Nanobody design against small ribosomal subunit protein uS11

The site on uS11, here from Bacteria candidate phyla, poses a mixed chemical problem. Its strands expose aromatic and other nonpolar side chains among polar and charged ones, so a binder has to cover greasy surface while leaving the polar groups with partners or access to water. All structures and binding effects described here come from computation rather than experiment.

Target sequence: MARTAKRTLASGTLFIQATYNNTMVTLADKEGNTVAWSSSGALGFSGAKKGTPFAAAKVGELLGEKAAMMGVKEVDVVIRGVGSGRESALRGFAGKGIEVTRIADDTPVPHNGPRPPKPRRI

Starting nanobody: QLQLVESGGGLVQAGGSMRLSCAASGSISGYLNGWHRQAPGKQRELVAAILNGDPQYDDSVKGRFTISRDNTKNTVYLQMNSLKVEDTAVYYCARWKARNNDFDYWGQGTQVTVSS

A model of the two together, with the target as the first chain:
């Protein structure tokens, strides 16, 4: 990143995707552009530990720090997936003082339905 | 409709190097682009991703793999050094779409096999 654009985002959308073996958190602006991200694997967790609530909380905390550095005051949160880290990532993020204005669960309802996207693909 | 095509896979001895390429049919600038892998019997996992020149890596590949991007060729690269047998997998490139909260465009994959 060039040296200049620190306070470019006052509000945005936080996306949390929690699977059984990973938690990925991204921050997007109101146009849908991704401006920051991380994952439990990127934070040095390995194997089964990548899907734990502890790893997820650390990812959320990092995204909260990144958002605060960008000047973010509030976010909408969209959660997807059934992994155990869903709430932990959100709590880690919220602990950095950024207001969470709403929470939506965008998990597909595919119990026996259409195939989900394949990040950790089946 | 964006298309992603991986190339560069094959057989390599442990300790060796290999570079994978992912050619996109359209612009990749400004998107989060990732490489994933799926070993036999395992779930697909994110190996590396890059956003606006800022790469991040799964801990299992840090220091050995380098993701990079050439926006003029709409191509994402994965340079893999010091390969290990456990790196054996089909490698996929993908692009993140915020509205889906997931990677939405995927290549068909390229096999990387590391022999001891």
């Amino acid at each position: 990143m060039a040296r200049t654009a620190k306070r470019t985002l006052a509000s945005g959308t936080l996306f949390i995707q929690a699977t059984y073996n990973n938690t990925m958190v991204t921050l997007a602006d109101k146009e849908g552009n991704t401006v920051a991200w991380s994952s439990s694997g990127a934070l040095g967790f390995s194997g089964a530990k990548k899907g734990t609530p502890f790893a997820a909380a650390k990812v959320g905390e990092l995204l909260g720090e990144k958002a605060a550095m960008m000047g973010v005051k509030e976010v909408d949160v969209v959660i997807r997936g059934v992994g155990s880290g869903r709430e932990s990532a959100l709590r880690g993020f919220a602990g950095k003082g950024i207001e969470v204005t709403r929470i939506a669960d965008d998990t597909p309802v595919p119990h026996n339905g259409p195939r989900p996207p394949k990040p950790r693909r089946i | 409709q964006l298309q992603l095509v991986e190339s560069g896979g094959g057989l390599v001895q442990a300790g060796g190097s290999m570079r994978l390429s992912c050619a996109a049919s359209g612009s990749i600038s400004g998107y989060l682009n990732g490489w994933h892998r799926q070993a036999p019997g395992k779930q697909r996992e994110l190996v590396a991703a890059i956003l606006n020149g800022d790469p991040q890596y799964d801990d299992s590949v840090k220091g050995r793999f380098t993701i990079s991007r050439d926006n003029t060729k709409n191509t994402v690269y994965l340079q893999m050094n010091s390969l290990k047998v456990e790196d054996t997998a089909v490698y996929y490139c993908a692009r993140w779409k915020a509205r889906n909260n997931d990677f939405d465009y995927w290549g068909q994959g390229t096999q990387v096999t590391v022999s001891s």

Numbering runs sequentially along each chain, without an antibody scheme. At the start, the nanobody's Leu32, Leu46, Ala49, Leu51 and Gln56 gather around target Trp37, while its Glu45 and Asp58 pair with target Lys50. CDR3 lies across target Phe15, Met24 and Arg80. Each trial is made from, and compared with, the best design so far, called the baseline.

Trial 1 puts tryptophan in place of Leu51 in CDR2, and the modelled interaction gets much weaker. The leucine rests against target Thr34, Val35 and Trp37, whereas the variant cannot be placed reliably. An indole is probably too bulky for this space. Leu51 stays.

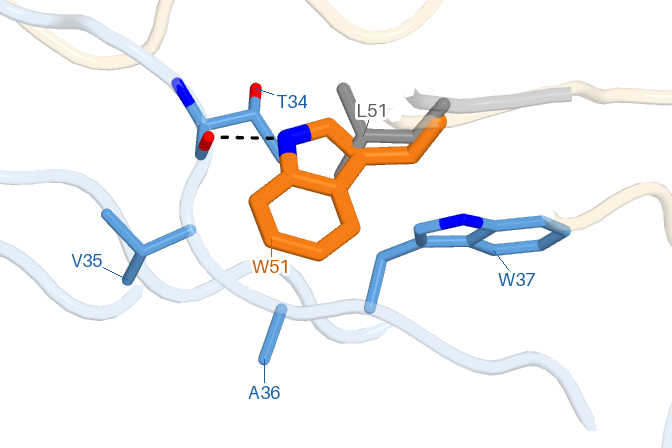
Tryptophan in place of Leu51 near target Thr34, Val35, Ala36 and Trp37, with the old side chain gray, the new one orange and the target's residues blue. Dashes in these pictures mark polar contacts in a single prediction; the description keeps to bonds found in a majority of the models.

Trial 2, glutamine in place of Leu32 in CDR1, is predicted to diminish binding sharply. Leucine lies against target Trp37, and with glutamine no dependable binding geometry emerges. A polar amide may be a poor substitute for hydrocarbon beside that ring, and the mutation is dropped.

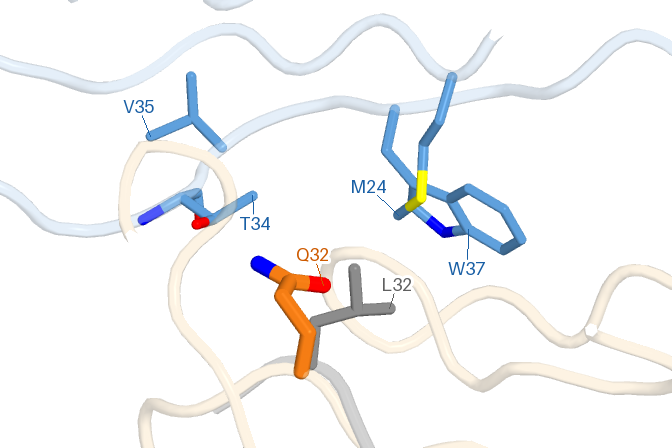
Glutamine in place of Leu32, overlaid on the earlier pose beside target Met24, Thr34, Val35 and Trp37.

In trial 3, glutamate in place of Leu32 makes the modelled interaction far weaker. The complex becomes uncertain, with no clear replacement for the leucine's contact with target Trp37. Burying a charge is costly, but neutral glutamine also fares badly, so lost nonpolar packing is the likelier common cause. Leu32 remains.

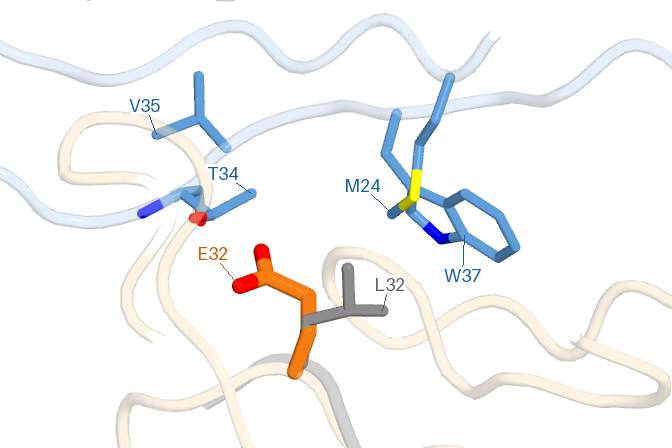
Glutamate in place of Leu32, overlaid on the earlier pose beside target Met24, Thr34, Val35 and Trp37.

Trial 4 combines asparagine in place of Gly30 with tyrosine in place of Trp96, and is predicted to boost binding greatly. Position 30 in CDR1 has no lasting target contact either way. In CDR3, tyrosine keeps the tryptophan's packing against target Met24 and Thr26 and adds a hydrogen bond to that threonine. A ring bearing a hydroxyl plausibly suits this partly polar patch, though neither mutation is tested alone. Both enter the baseline.

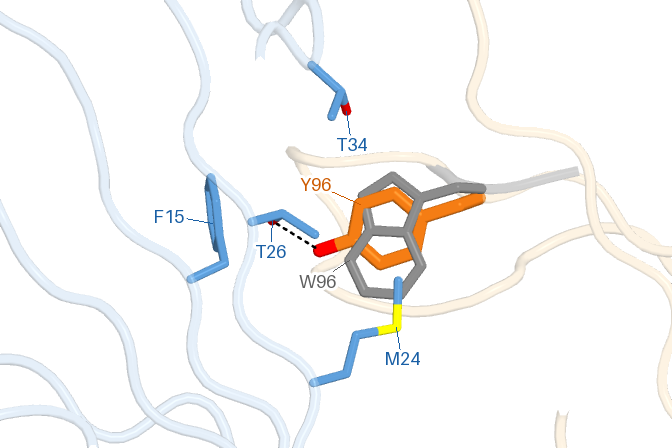
Tyrosine in place of Trp96, with target Phe15, Met24, Thr26 and Thr34.

Trial 5 brings threonine in place of Asn52 and aspartate in place of Asn100. The modelled interaction gets much weaker. Asn52 in CDR2 only grazes target Arg7 and Thr34, while Asn100 in CDR3 hydrogen-bonds to target Arg80 through its backbone, which aspartate could also do. These contacts do not explain why the variant lacks a reliable placement, and the baseline stands.

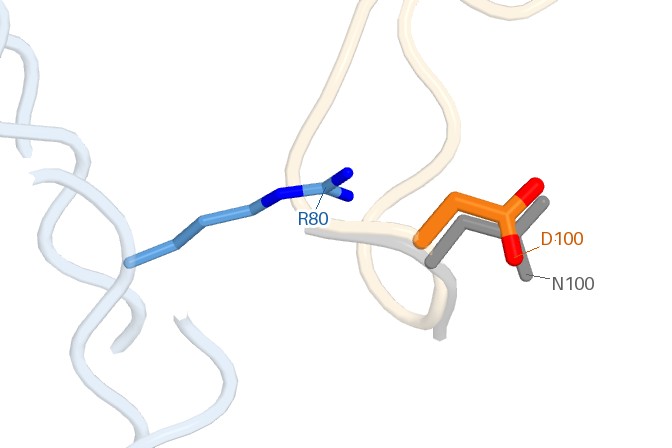
Aspartate in place of Asn100, with target Arg80.

In trial 6, isoleucine in place of both Asp58 and Tyr96 is predicted to diminish binding severely. The pair removes the CDR2 carboxylate that meets target Lys50 and the ring that covers target Met24 and Thr26, leaving no trustworthy pose. Either loss could be responsible, and neither mutation is kept.

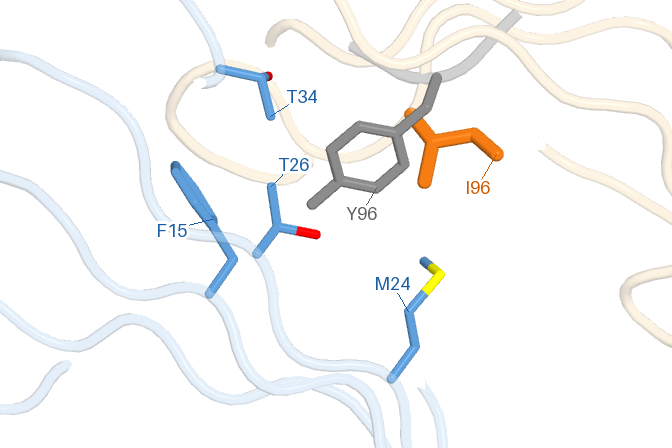
Isoleucine in place of Tyr96, with target Phe15, Met24, Thr26 and Thr34.

Trial 7 puts threonine in place of Tyr96, and the modelled interaction becomes far weaker. Where tyrosine reaches target Met24 and Thr26, threonine makes no persistent contact. The nanobody shifts: its Ala98 leaves target Phe15, and its Asn101 trades contacts with target Gln17 and Arg80 for a hydrogen bond to target Thr34. A hydroxyl on a short side chain seems insufficient, and the ring may help position the whole loop. Tyr96 stays.

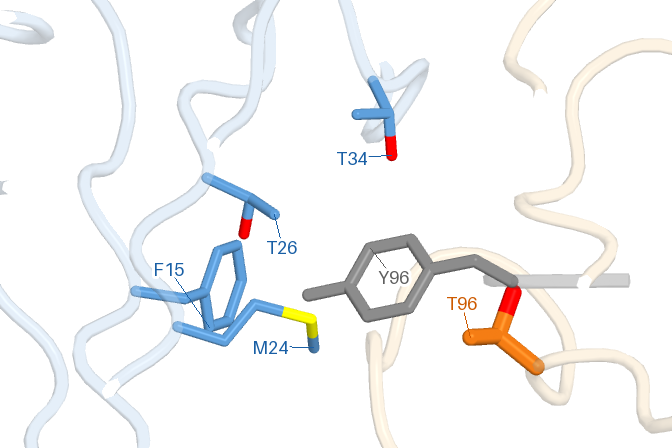
Threonine in place of Tyr96, with target Phe15, Met24, Thr26 and Thr34.

Trial 8 puts glycine in place of Asn30 and methionine in place of Asn33, and the modelled interaction gets stronger. Neither CDR1 position touches the target consistently before or after, so the contacts offer no explanation. An effect on loop shape is possible, but cannot be assigned to either mutation. Both are carried forward, returning position 30 to its starting residue.

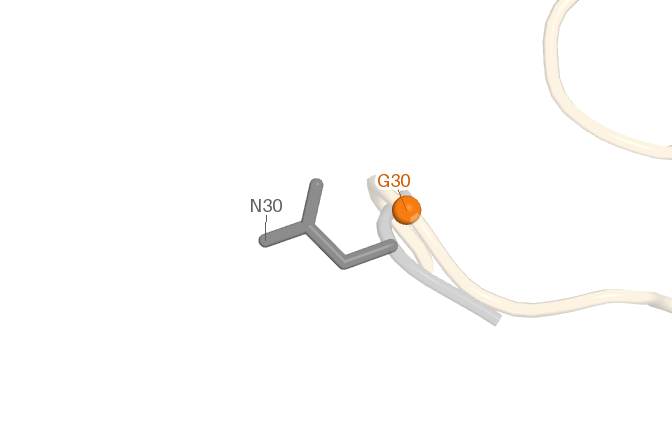
Glycine in place of Asn30, with no target residue near enough to be drawn.

Trial 9, threonine in place of Gln56 with tyrosine in place of Asn101, is predicted to diminish binding greatly. Gln56 in CDR2 hydrogen-bonds to the target's Ser38 and Trp37 backbone, and lies against both residues and target Ala42. Asn101 in CDR3 touches target Phe15 and Arg80 and hydrogen-bonds to target Ile16 and Gln17. The variant has no well-defined pose, perhaps because two well-connected amides go at once. The baseline is unchanged.

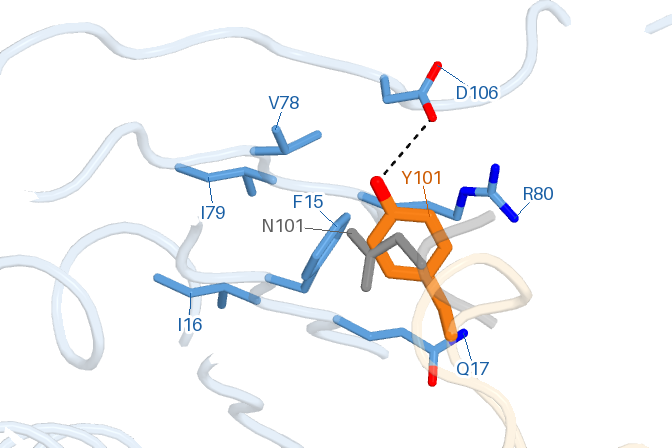
Tyrosine in place of Asn101, with target residues including Phe15, Ile16, Gln17 and Arg80.

With isoleucine in place of Leu32 and tyrosine in place of Gln56, trial 10 gives a much weaker modelled interaction. Both original residues contact target Trp37, and the variant cannot be positioned with confidence. Isoleucine's different branching or tyrosine's bulk could spoil the fit around that ring. Both are discarded.

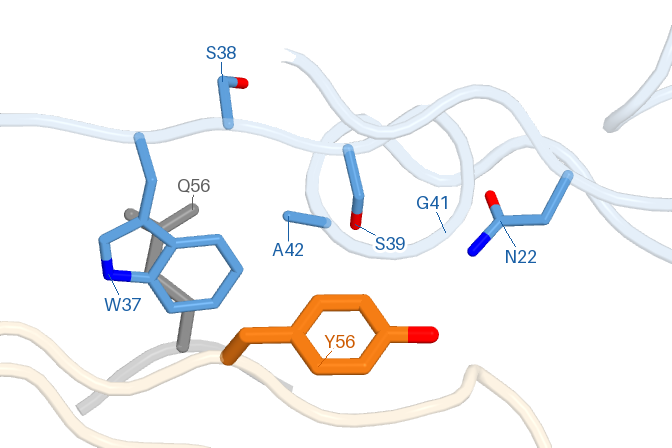
Tyrosine in place of Gln56, with target residues including Trp37, Ser38 and Ala42.

Trial 11 introduces valine in place of Ala49 and tryptophan in place of Asn100, and predicted binding falls steeply. In the baseline, Ala49 in CDR2 abuts target Trp37 and the Asn100 backbone bonds to target Arg80. No convincing complex forms with the larger residues, either of which might cause crowding, so the baseline holds.

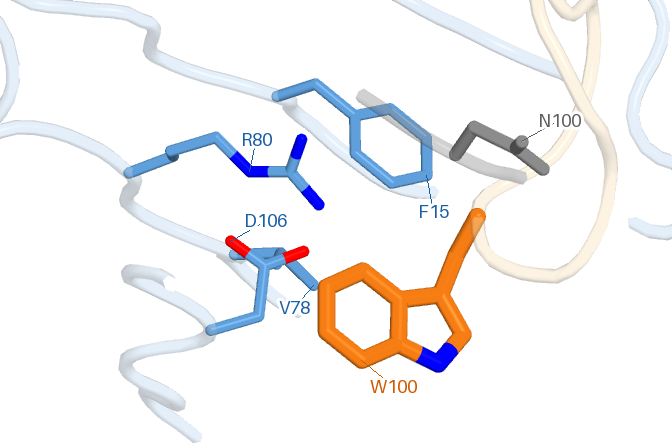
Tryptophan in place of Asn100, overlaid on the earlier pose beside target Phe15, Val78, Arg80 and Asp106.

In trial 12, valine in place of Asn100 and phenylalanine in place of Asn101 make the modelled interaction far weaker. Valine preserves the backbone bond to target Arg80. Phenylalanine keeps contact with target Phe15 and Arg80 and adds Val78, but the hydrogen bonds to target Ile16 and Gln17 disappear. Nanobody Asp102 also loses its salt bridge to target Arg80. The extra nonpolar contact apparently fails to repay these polar losses, and the pair is dropped.

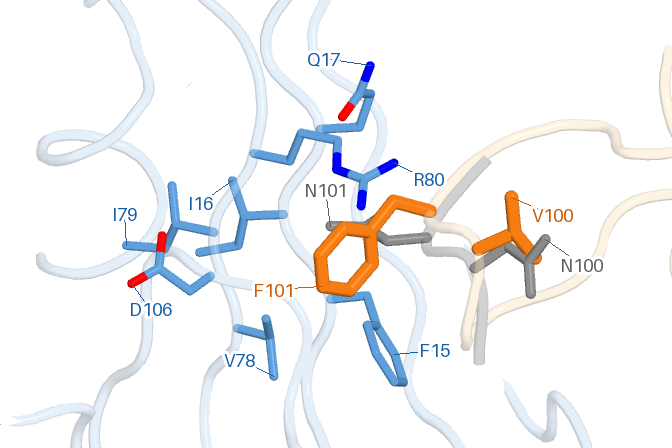
Phenylalanine in place of Asn101 and valine in place of Asn100, with target residues including Phe15, Ile16, Gln17, Val78 and Arg80.

Trial 13, proline in place of Asp58 with phenylalanine in place of Tyr96, is predicted to diminish binding sharply. A ring remains at position 96, but the hydroxyl available to target Thr26 is gone, as is the charge paired with target Lys50. Proline may also distort CDR2. With no reliable pose, these causes cannot be separated, and neither mutation is retained.

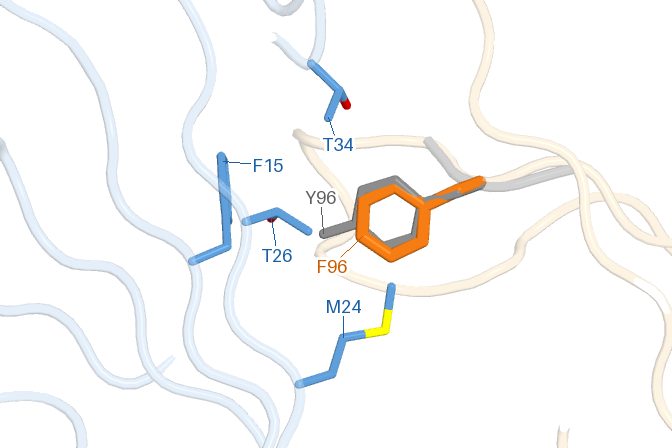
Phenylalanine in place of Tyr96, with target Phe15, Met24, Thr26 and Thr34.

Trial 14 puts tyrosine in place of Gln56 and arginine in place of Asn101. The modelled interaction gets much weaker. The amides that bond to the backbone of target Trp37 and Ile16 are both removed, and the binding geometry becomes uncertain. Arginine might also be repelled by target Arg80, although trial 9 suffers without any added charge. The baseline stands.

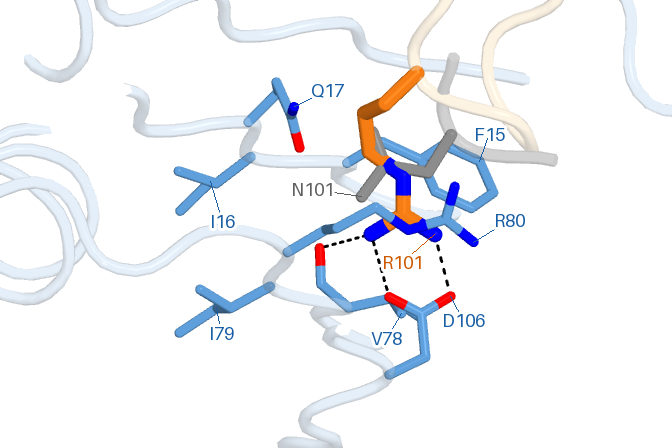
Arginine in place of Asn101, with target residues including Phe15, Ile16, Gln17, Arg80 and Asp106.

In trial 15, lysine in place of Leu51 and tryptophan in place of Tyr96 are predicted to diminish binding heavily. The baseline's leucine covers target Thr34 through Trp37 and its tyrosine bonds to target Thr26, while the variant finds no dependable placement. Since the starting design accommodates tryptophan at 96, suspicion falls on the charge beside target Trp37, though it is not isolated. Both mutations are set aside.

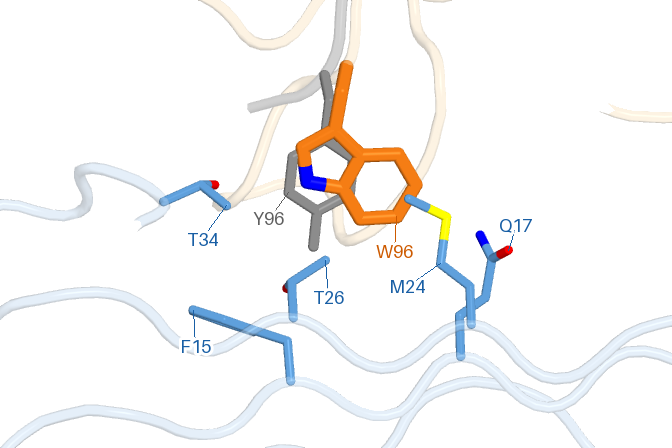
Tryptophan in place of Tyr96, with target Phe15, Gln17, Met24, Thr26 and Thr34.

Trial 16 puts proline in place of Asn100 and is predicted to boost binding. The backbone hydrogen bond to target Arg80 gives way to packing against target Thr13 and Val78, and the pose shifts. Nanobody Gly30 gains a backbone-to-backbone bond with target Thr34, while nanobody Gln43 and Lys97 meet target Tyr20 and Phe15, respectively. In exchange, nanobody Tyr96 lets go of target Thr26, and nanobody Ala98 leaves target Phe15. Proline's restricted backbone may hold CDR3 in a better-fitting shape. This becomes the baseline.

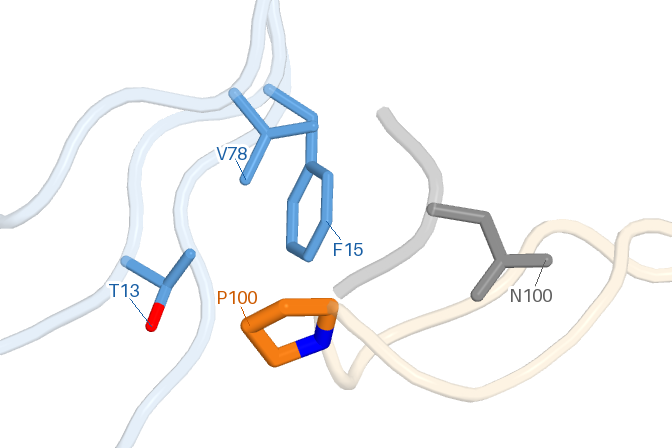
Proline in place of Asn100, with the old binder overlaid on the new pose beside target Thr13, Phe15 and Val78.

Trial 17 puts glycine in place of Pro100, and the modelled interaction gets far weaker. Packing against target Thr13 and Val78 is lost and the backbone bond to target Arg80 returns. As the pose shifts, the nanobody's Gln43, Gln56 and Tyr96 gain contacts with target Asn21, Ser38 and Thr26, respectively. However, its Gly30 loses target Thr34, and its Lys97 loses both target Phe15 and a salt bridge to target Asp106. This suggests that proline's rigidity and packing are worth more than the recovered hydrogen bonds. Pro100 stays.

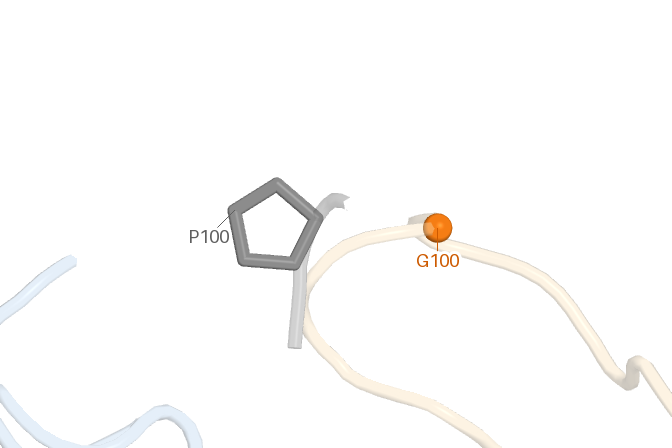
Glycine in place of Pro100, with the old binder overlaid on the new pose and no target residue near enough to be drawn.

The best design overall is that of trial 16, which differs from the start by Met33, Tyr96 and Pro100. Its interface is modelled with confidence, and its predicted binding is far stronger than the starting nanobody's.

Final nanobody: QLQLVESGGGLVQAGGSMRLSCAASGSISGYLMGWHRQAPGKQRELVAAILNGDPQYDDSVKGRFTISRDNTKNTVYLQMNSLKVEDTAVYYCARYKARPNDFDYWGQGTQVTVSS

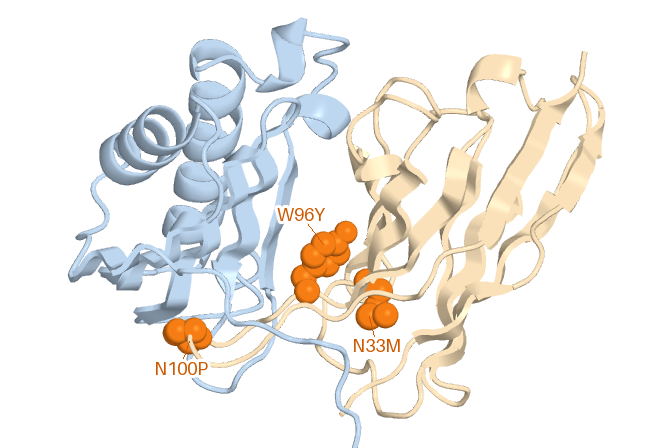
The whole final complex, with the target pale blue, the binder pale orange and the side chains that differ from the start as orange spheres.

The predictions favor a close, uncharged surround for target Trp37, formed by the binder's Leu32, Leu46, Ala49 and Leu51, with its Gln56 bonding to the target backbone. They disfavor polar or acidic replacements at 32 and a large ring at 51. The binder's acidic Glu45 and Asp58 remain paired with target Lys50. Keeping its Ala49, Gln56, Asp58 and Asn101 also looks prudent, though that evidence, like the support for Met33, comes only from paired mutations.

In CDR3, the predictions favor an aromatic residue at 96 that reaches target Met24, here tyrosine, and proline at 100 against target Thr13 and Val78. In that arrangement, the binder's Lys97 and Asp104 form salt bridges with target Asp106 and Arg80, respectively. A short side chain at 96 and glycine at 100 are best avoided, since the fit of the whole loop appears to matter more than any single hydrogen bond.